The target is an mRNA interferase toxin of the RelE/StbE family, part of a type II toxin-antitoxin system. The site lies mostly in its N-terminal region, where a beta strand and neighboring helices present a mix of hydrophobic and charged side chains.

Target sequence: MYKLAIKEKLDKKFKKLQKKDKEMLRLIERKVRDILEDPYRFKPLRKPLQNKRRVHIGGSFVLIYEVNEEEKIVTLFDFDHHDNVYKIIPPIF

The binder is a nanobody (VHH), starting from this sequence: EVQLQASGGGLVQAGGSLRLSCAASGSSPLFQEIAWYRQSPGKERELVAKSFAYKTNLADSVKGRFTISNDAAKNTVDLQMNSLKPEDTAVYYCNAEKLIDPDDRIREREVWGQGTQVTVSS

Backbone model:
């Protein structure tokens, strides 16, 4: 059985969704249930981010998560439109 | 900050029903572990029911009589208590637990609600 952890910034996004788009939050909930049943069901991201996995939500959005198998923890990292979710831009330097 | 408010207690005759509600504010209850505990005078607090995402767990003493559910629309976790017995008399507490990662270090946050009295008369 996996425990669920959530990045704090993502939890704040979910609070906003609860007010703004409850149906989207329900879709996310269903996918999180699927993740907890089999965390390896959905595809990993491309290298070098292959320790993170993604699942599509509602056609245009993506939920990003990571699995810590040793601790049995799934951590939800980010949720956004697919055009935005890969904008992790390291400091250019 | 998460705050919990339990409600719905009262006096009921044996065989009756009550519905307790635990209202959470400051966070979505969707991804929290919510639990109901109870404590009778002179006894230790005991777990009654847990809810996490879509899974629930009930203490053996209340299986078949109690049901726990989440209501995302109301932001509550409810305990439906049917077929009440005098031994169910207790103060009922709700508890919320969540794992949050603010800084690449997962932290447990736990909050207790105020109790609500349930009294079951013969």
């Amino acid at each position: 059985m996996y425990k669920l952890a959530i990045k704090e910034k993502l939890d704040k996004k979910f609070k906003k969704l609860q007010k703004k788009d409850k149906e989207m939050l329900r879709l996310i909930e269903r996918k999180v249930r699927d993740i907890l049943e089999d965390p390896y069901r959905f595809k990993p991201l491309r290298k070098p981010l292959q320790n993170k996995r993604r699942v599509h939500i509602g056609g245009s959005f993506v939920l990003i998560y990571e699995v810590n198998e040793e601790e049995k923890i799934v951590t939800l990292f980010d949720f956004d439109h697919h055009d935005n979710v890969y904008k992790i831009i390291p400091p250019i330097f | 900050e998460v705050q919990l408010q339990a409600s719905g207690g009262g006096l009921v005759q044996a065989g009756g029903s009550l519905r307790l509600s635990c209202a959470a504010s400051g966070s979505s209850p969707l991804f929290q572990e919510i639990a109901w505990y109870r404590q009778s005078p002179g006894k230790e607090r005991e777990l009654v029911a847990k809810s996490f995402a879509y899974k629930t767990n009930l203490a053996d003493s209340v299986k078949g009589r109690f049901t726990i559910s989440n209501d995302a629309a109301k932001n509550t976790v409810d305990l439906q208590m049917n077929s009440l017995k005098p031994e169910d008399t207790a103060v009922y507490y709700c508890n919320a637990e969540k794992l949050i990662d603010p800084d690449d270090r997962i932290r447990e946050r736990e909050v207790w609600g105020q109790g609500t009295q349930v009294t079951v008369s013969s």

Every structure and outcome here is computed, and none is measured. Residues are numbered sequentially along each chain, not by an antibody scheme. Each step edits the parent sequence, meaning the best binder design up to that point.

Step 1 combines P29R in CDR1, A53V in CDR2 and D101L in CDR3. Binder Pro29 only grazes target Gln18, as Ala53 does target Glu29 and Arg33. Binder Asp101 pairs its backbone with target Ile6 and Glu8, and lies against target Lys7 in a salt bridge. Predicted affinity falls sharply, and the parent sequence stays. The variant cannot be placed reliably on the target. Leucine cannot pair with the lysine's charge, which is a plausible cause, though any of the edits may contribute.

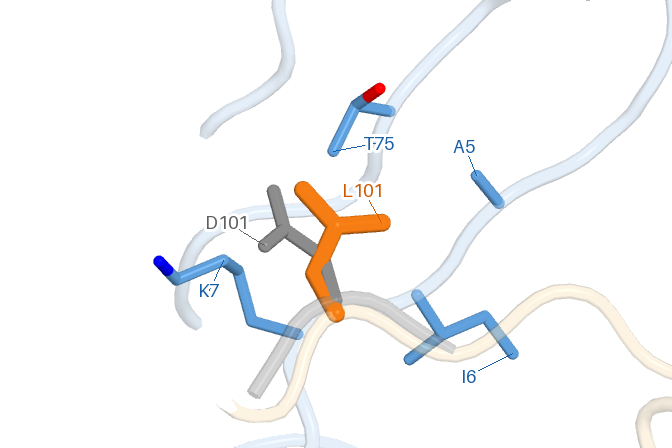
The D101L edit, with the old side chain in gray, the new one in orange, and target Ala5, Ile6, Lys7 and Thr75 in blue. Throughout, dashed lines are the polar contacts of just the one model drawn; the text counts only contacts that most of the models share.

Step 2 makes F31L and K98N. Phe31 in CDR1 rests on a hydrophobic patch formed by target Leu4, Ile6, Phe14 and Val32, while Lys98 in CDR3 forms a salt bridge with target Asp11. The modelled interaction gets weaker, and both edits are dropped. Binder Leu31 reaches only target Leu4 and Val32, Asn98 has no lasting partner, and binder Leu30 loses target Leu25. Poorer coverage of the patch and the missing charge pair could both matter.

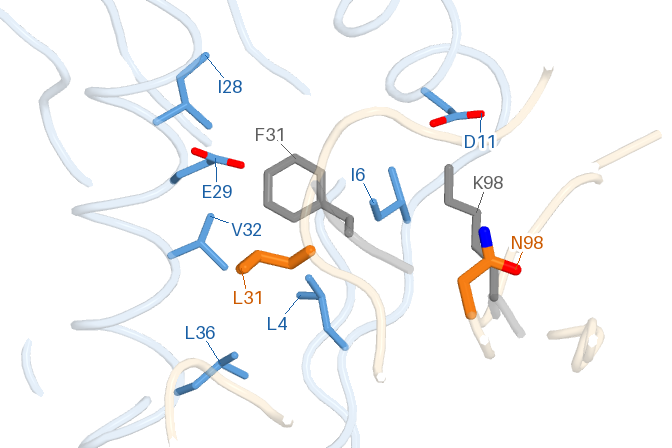
F31L and K98N, with target residues including Leu4, Ile6, Asp11 and Val32.

Step 3 tries S27D and Y54W. Ser27 in CDR1 sits at the fringe of target Asp11 and Lys15, and Tyr54 in CDR2 leans on target Arg33. Predicted affinity is essentially unchanged, so the parent sequence is retained. The tryptophan keeps the arginine contact, suggesting that either ring can serve. The new aspartate lies near the like charge of target Asp11, and binder framework residue Asn75 loses its hydrogen bond to target Gln18, without an evident net cost.

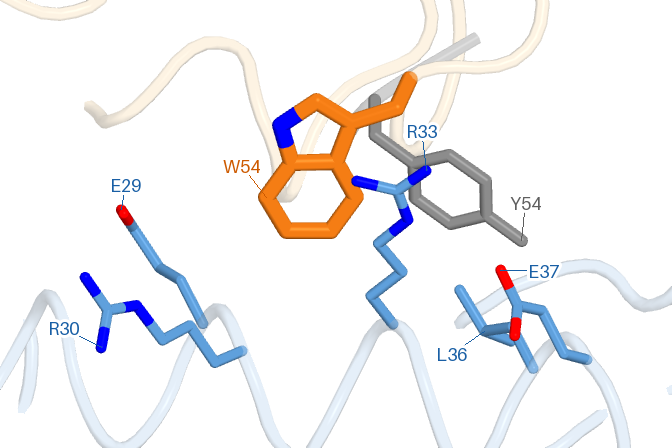
Y54W beside target Glu29, Arg30, Arg33, Leu36 and Glu37.

Step 4 pairs F31I with L99H. Binder Phe31 covers the hydrophobic patch, and Leu99 in CDR3 lies along target Lys3, Leu4 and Ala5, its backbone hydrogen-bonded to that of target Ile6. The pair is computed to be strongly unfavorable and is discarded. No dependable pose emerges. By inference, a shorter, branched side chain at 31 and a more polar one at 99 may undermine adjoining areas of nonpolar packing.

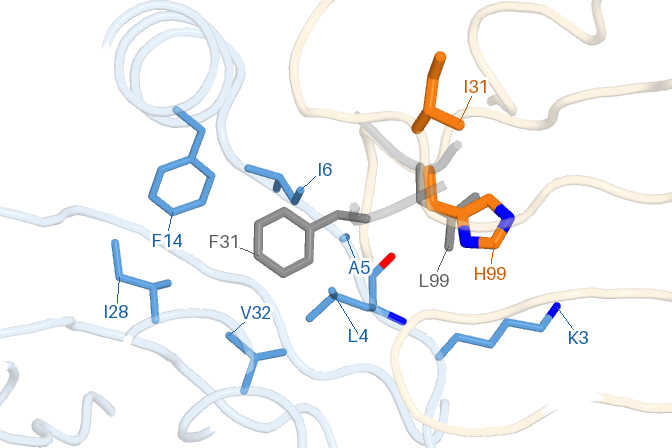
F31I and L99H laid onto the earlier design's pose, with target residues including Lys3, Leu4, Ile6 and Phe14.

In step 5, L99T and D104N alter CDR3, where Leu99 lines the target strand and Asp104 makes a salt bridge with target Lys7. The edits are predicted to weaken binding and are not kept. Binder Thr99 preserves the backbone bond but loses target Leu4, and Asn104 offers the lysine a neutral hydrogen bond. Binder Glu108 gains a salt bridge with target Lys3, apparently too little to offset the reduced packing and lost charge pair.

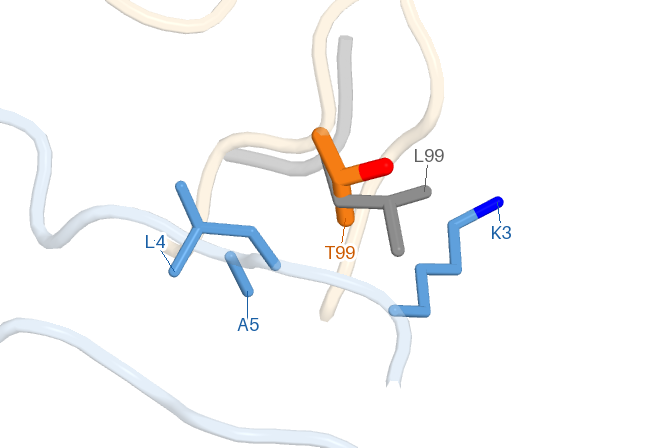
L99T alongside target Lys3, Leu4 and Ala5.

Step 6 introduces S27F and F52L. Binder Ser27 has only glancing contact with target Asp11 and Lys15, whereas Phe52 in CDR2 touches target Leu4 and Leu36. The modelled interaction holds about level, and the parent sequence stands. Binder Phe27 remains peripheral and Leu52 has no persistent contact. Binder Ser28 gains a hydrogen bond to target Asp11, while Phe31 loses target Ile6. Either the ring at 52 contributes little or its loss is compensated.

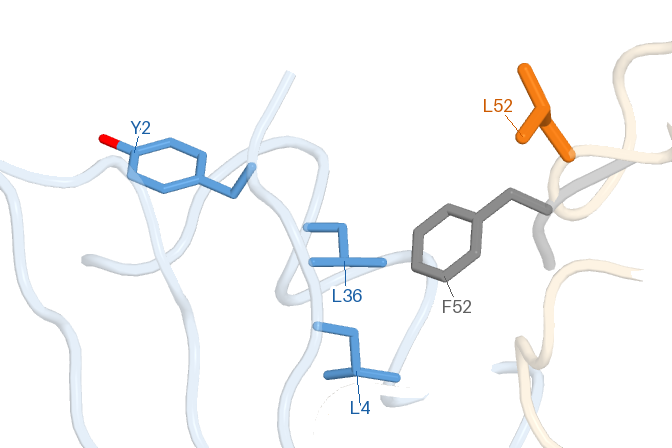
F52L near target Tyr2, Leu4 and Leu36.

Step 7 applies K55T and I100Y. Lys55 in CDR2 contacts target Met1, and Ile100 in CDR3 fits against target Glu8 and Asp11. Predicted affinity falls, so neither edit goes forward. Binder Thr55 disengages, and Tyr100 merely brushes target Ile6 and Asp11. Hydrogen bonds from binder Gly26 to target Lys15 and from binder Asn75 to target Gln18 also disappear. The bulky ring may fit less well than isoleucine, although its effect cannot be separated from that of K55T.

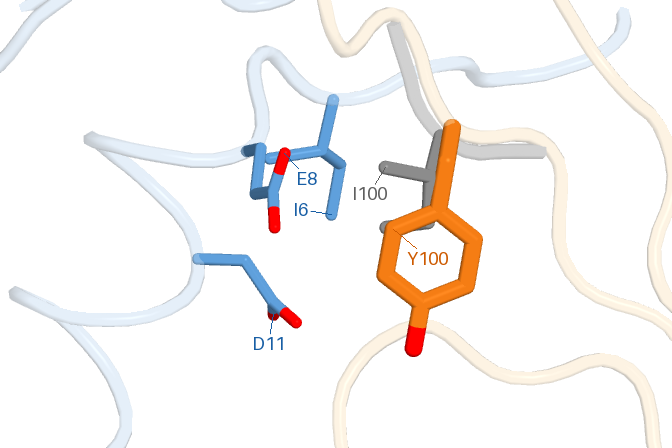
I100Y with target Ile6, Glu8 and Asp11.

Step 8 brings together F31I, Y54V and D101N. In the parent sequence, Phe31 meets the hydrophobic patch, Tyr54 meets target Arg33, and Asp101 pairs with the target strand and its Lys7. The modelled interaction gets much weaker, and the variant is set aside. Its placement is too uncertain to assign contacts. Losing the ring at 31 and the charge at 101 are both reasonable suspects, since each featured in earlier unfavorable steps.

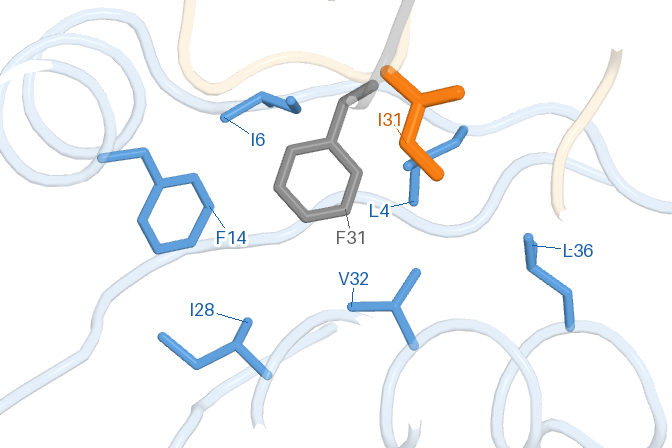
F31I superimposed on the earlier design's pose, among target Leu4, Ile6, Phe14, Ile28, Val32 and Leu36.

Step 9 makes A53L and K98R. Binder Ala53 scarcely reaches target Glu29 and Arg33, and Lys98 pairs with target Asp11. Predicted affinity rises, and both edits enter the parent sequence. Binder Leu53 now lies against target Glu29 and Arg98 maintains the salt bridge, though binder Asn75 loses its bond to target Gln18. Leucine's longer reach may improve packing, and arginine's broad guanidinium group may suit the carboxylate. Either could account for the gain.

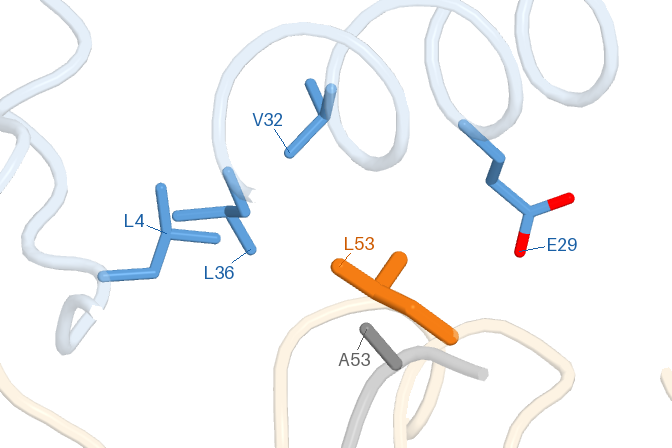
A53L with target Leu4, Glu29, Val32 and Leu36.

Step 10 tests F31V, the reversal R98K, and I100K. Binder Phe31 now touches target Glu29 as well as the hydrophobic patch, Arg98 pairs with target Asp11, and Ile100 rests on target Glu8 and Asp11. The combination is predicted to weaken binding greatly and is rejected. There is no trustworthy pose to inspect. Valine is probably too small for the patch, and any attraction between the new Lys100 and the target's acids does not rescue the variant.

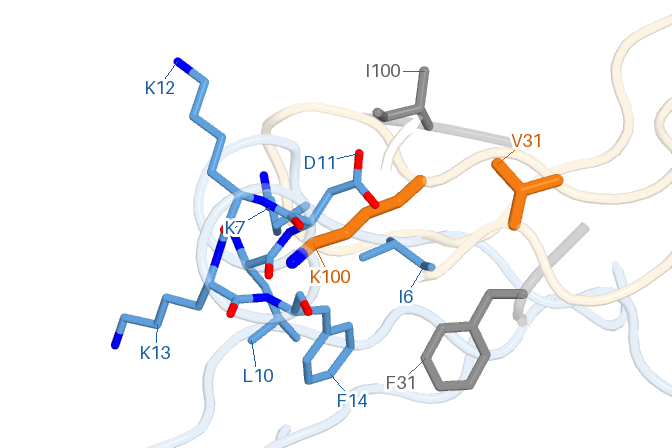
F31V and I100K laid onto the earlier design's pose, with target residues including Ile6, Lys7, Asp11 and Phe14.

Step 11 consists of Y54G and P102R. Binder Tyr54 leans on target Arg33 and, in this parent sequence, hydrogen-bonds to target Glu29. Pro102 in CDR3 touches target Glu8. The pair is computed to be favorable and is carried forward. Binder Arg102 keeps that contact and adds a salt bridge. Gly54 has no stable contact, but binder Leu53 picks up target Arg33 and Phe31 reaches target Leu76, while binder Asp101 comes near the like charge of target Glu66. The benefit may come from the new charge pair, from replacing a rigid proline, or from glycine letting CDR2 settle differently.

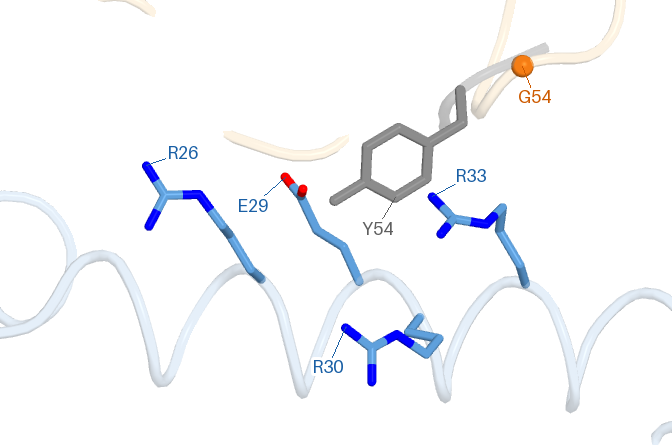
Y54G beside target Arg26, Glu29, Arg30 and Arg33.

Step 12 makes S28V, E97Q and E110N. Ser28 in CDR1 bonds through its backbone to target Gln18, while Glu97 and Glu110 in CDR3 have no regular target partner. The modelled interaction gets stronger, and this variant becomes the parent sequence. Binder Val28 keeps the backbone bond, Gln97 and Asn110 remain unengaged, and Phe31 loses target Leu76. These contacts do not explain the gain. Removing negative charge might act indirectly, through overall electrostatics or loop shape.

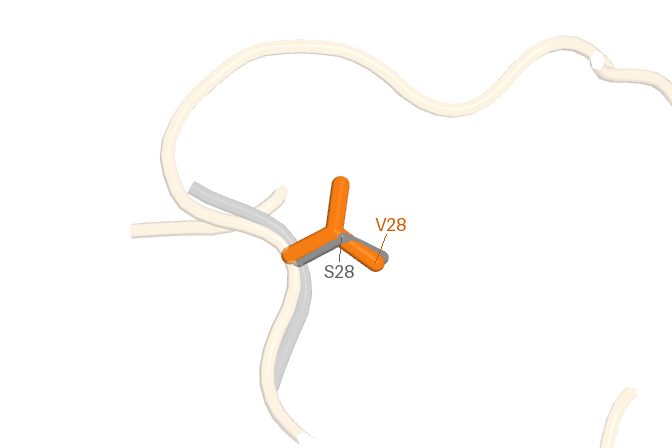
S28V, with no target residue close enough to be drawn.

Step 13 tries V28A and R102S. Binder Val28 holds the backbone bond to target Gln18, and Arg102 the salt bridge to target Glu8. Predicted affinity stays about where it was, and the edits are not adopted. Binder Ala28 makes the same backbone bond, Ser102 hydrogen-bonds to the glutamate, and Phe31 regains target Leu76. The salt bridge at 102 thus seems replaceable, which cautions against crediting it alone for step 11.

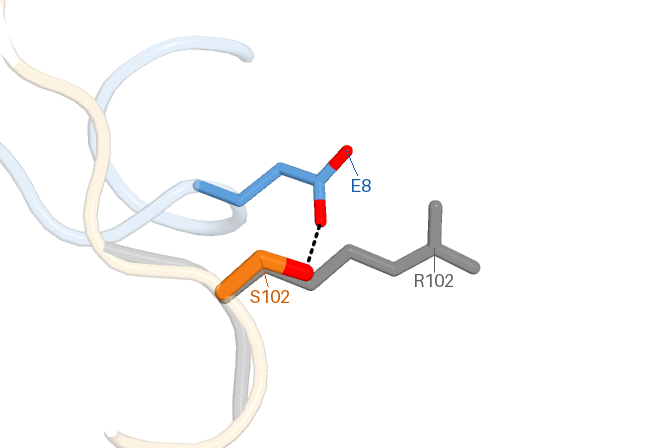
R102S next to target Glu8.

Step 14 combines L30I, R98V and D101G. Leu30 in CDR1 nestles against target Phe14, Gln18 and Leu25, while binder Arg98 and Asp101 pair with target Asp11 and Lys7, respectively. Predicted affinity falls steeply, leaving the parent sequence in place. Binder Ile30 keeps its neighbors and adds a backbone bond to target Asp11. Gly101 retains the strand pairing, but both edited salt bridges are gone. CDR1 also shifts: its Val28 trades target Gln18 for Lys15, and its Phe31 trades target Leu4 and Ile6 for Leu25 and Ile28. Backbone pairing apparently cannot make up for the lost charges and displaced ring.

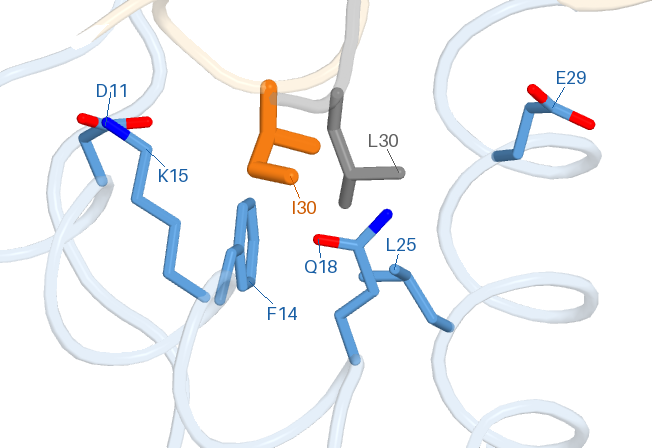
L30I with target residues including Asp11, Phe14, Gln18 and Leu25.

In step 15 the edits are L30Y and L99G. Binder Leu30 contacts the target helices, and Leu99 covers target Lys3, Leu4 and Ala5. The result is computed to be highly unfavorable, and neither edit is kept. Binder Tyr30 preserves the packing and adds hydrogen bonds to target Asp11 and the backbone of target Lys15, while binder Asp101 gains target Thr75. Gly99 keeps only its backbone bond to target Ile6. The missing leucine side chain is the likelier cause, consistent with the histidine and threonine variants.

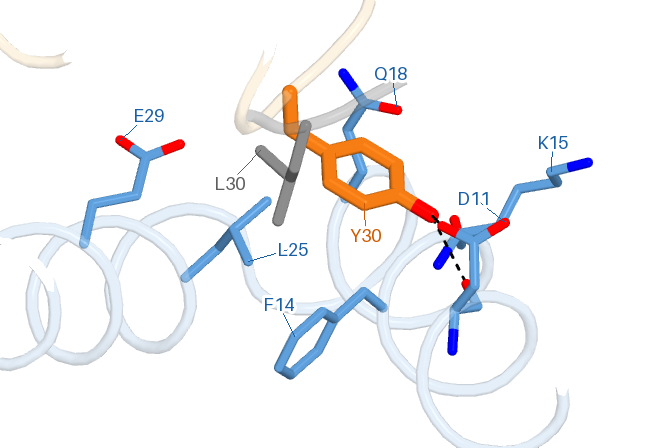
L30Y with target residues including Asp11, Phe14, Lys15, Gln18 and Leu25.

Step 16 applies D101Y and I106R in CDR3, where Asp101 engages the target strand and its Lys7, and Ile106 rests on target Ala5 and Ile73. The modelled interaction gets weaker, so the parent sequence is unchanged. Binder Tyr101 keeps the backbone bonds and spreads over target Lys7, Thr75 and Phe77. Arg106 retains its packing and adds a salt bridge to target Glu71. However, target Lys7 loses its salt bridges to both binder positions 101 and 104, and binder Leu30 exchanges target Gln18 and Leu25 for Glu29. Those losses plausibly outweigh the additions.

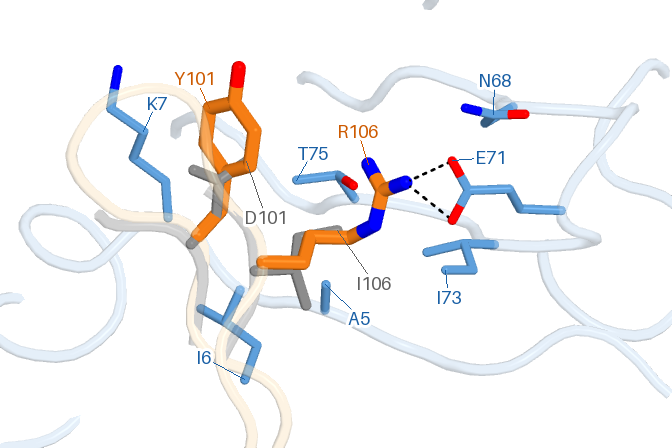
D101Y and I106R, with target residues including Ala5, Lys7, Glu71, Ile73 and Thr75.

Step 17 introduces F52Y, L53Y and D104Y. Binder Phe52 touches target Leu4, Leu53 touches target Arg33, and Asp104 pairs with target Lys7. The set is predicted to weaken binding and is dropped. In CDR2, Tyr52 and Lys55 now meet target Met1, and Tyr53 moves to target Leu4 and Leu36. Binder Tyr104 only skims target Lys7 and Phe77. As in step 5, losing the acid at 104 may be costly, though the CDR2 rearrangement could also contribute.

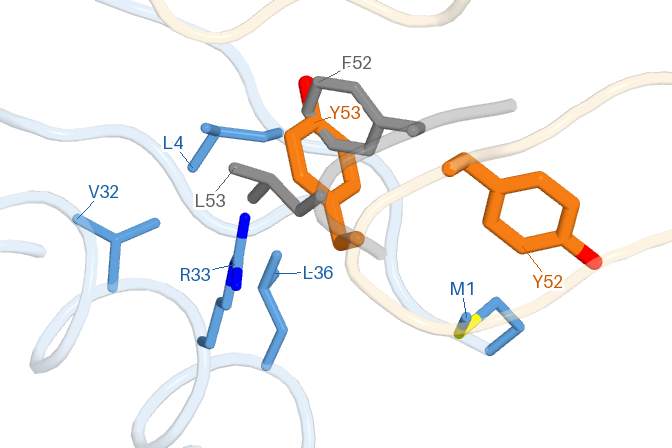
L53Y and F52Y near target Met1, Leu4, Val32, Arg33 and Leu36.

The best design is the one from step 12, carrying S28V, A53L, Y54G, E97Q, K98R, P102R and E110N. Its modelled interaction is far stronger than that of the starting nanobody, and its interface is predicted with confidence.

Final sequence: EVQLQASGGGLVQAGGSLRLSCAASGSVPLFQEIAWYRQSPGKERELVAKSFLGKTNLADSVKGRFTISNDAAKNTVDLQMNSLKPEDTAVYYCNAQRLIDRDDRIRERNVWGQGTQVTVSS

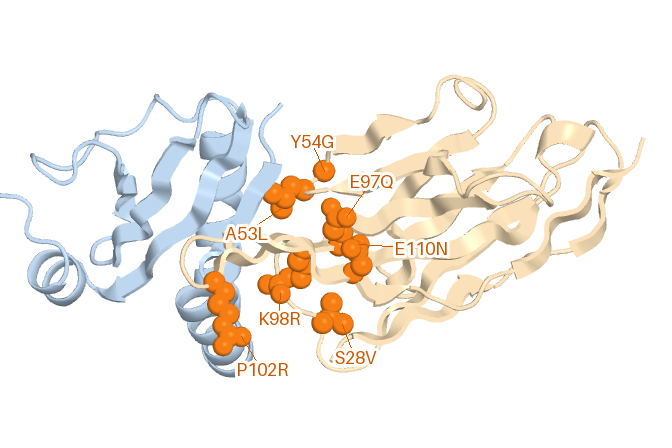
The whole final complex, with the target in pale blue, the binder in pale orange and side chains that differ from the start as orange spheres.

The predictions favor a binder whose CDR3 pairs with the target backbone at Ile6 and Glu8 while CDR1 covers the adjacent hydrophobic patch. The nonpolar core appears to be binder Phe31, on target Leu4, Ile6, Phe14 and Val32, together with binder Leu99 along the strand, supported by Leu30, Ile100 and Ile106. Around it, the predictions favor matched charges: aspartates at binder 101 and 104 for target Lys7, and a basic residue at 98 for target Asp11. Because the edits always came in groups, these individual roles remain inferences.

There seems to be more freedom at binder positions 27, 28, 52 and 54. Leucine at 53, glycine at 54 and neutral residues at 97 and 110 all accompany predicted gains, and either arginine or serine at 102 can engage target Glu8. The predictions argue against smaller aliphatic residues at 31, small or polar ones at 99, tyrosine or lysine at 100, and giving up the charges at 98, 101 or 104, even in exchange for new contacts elsewhere.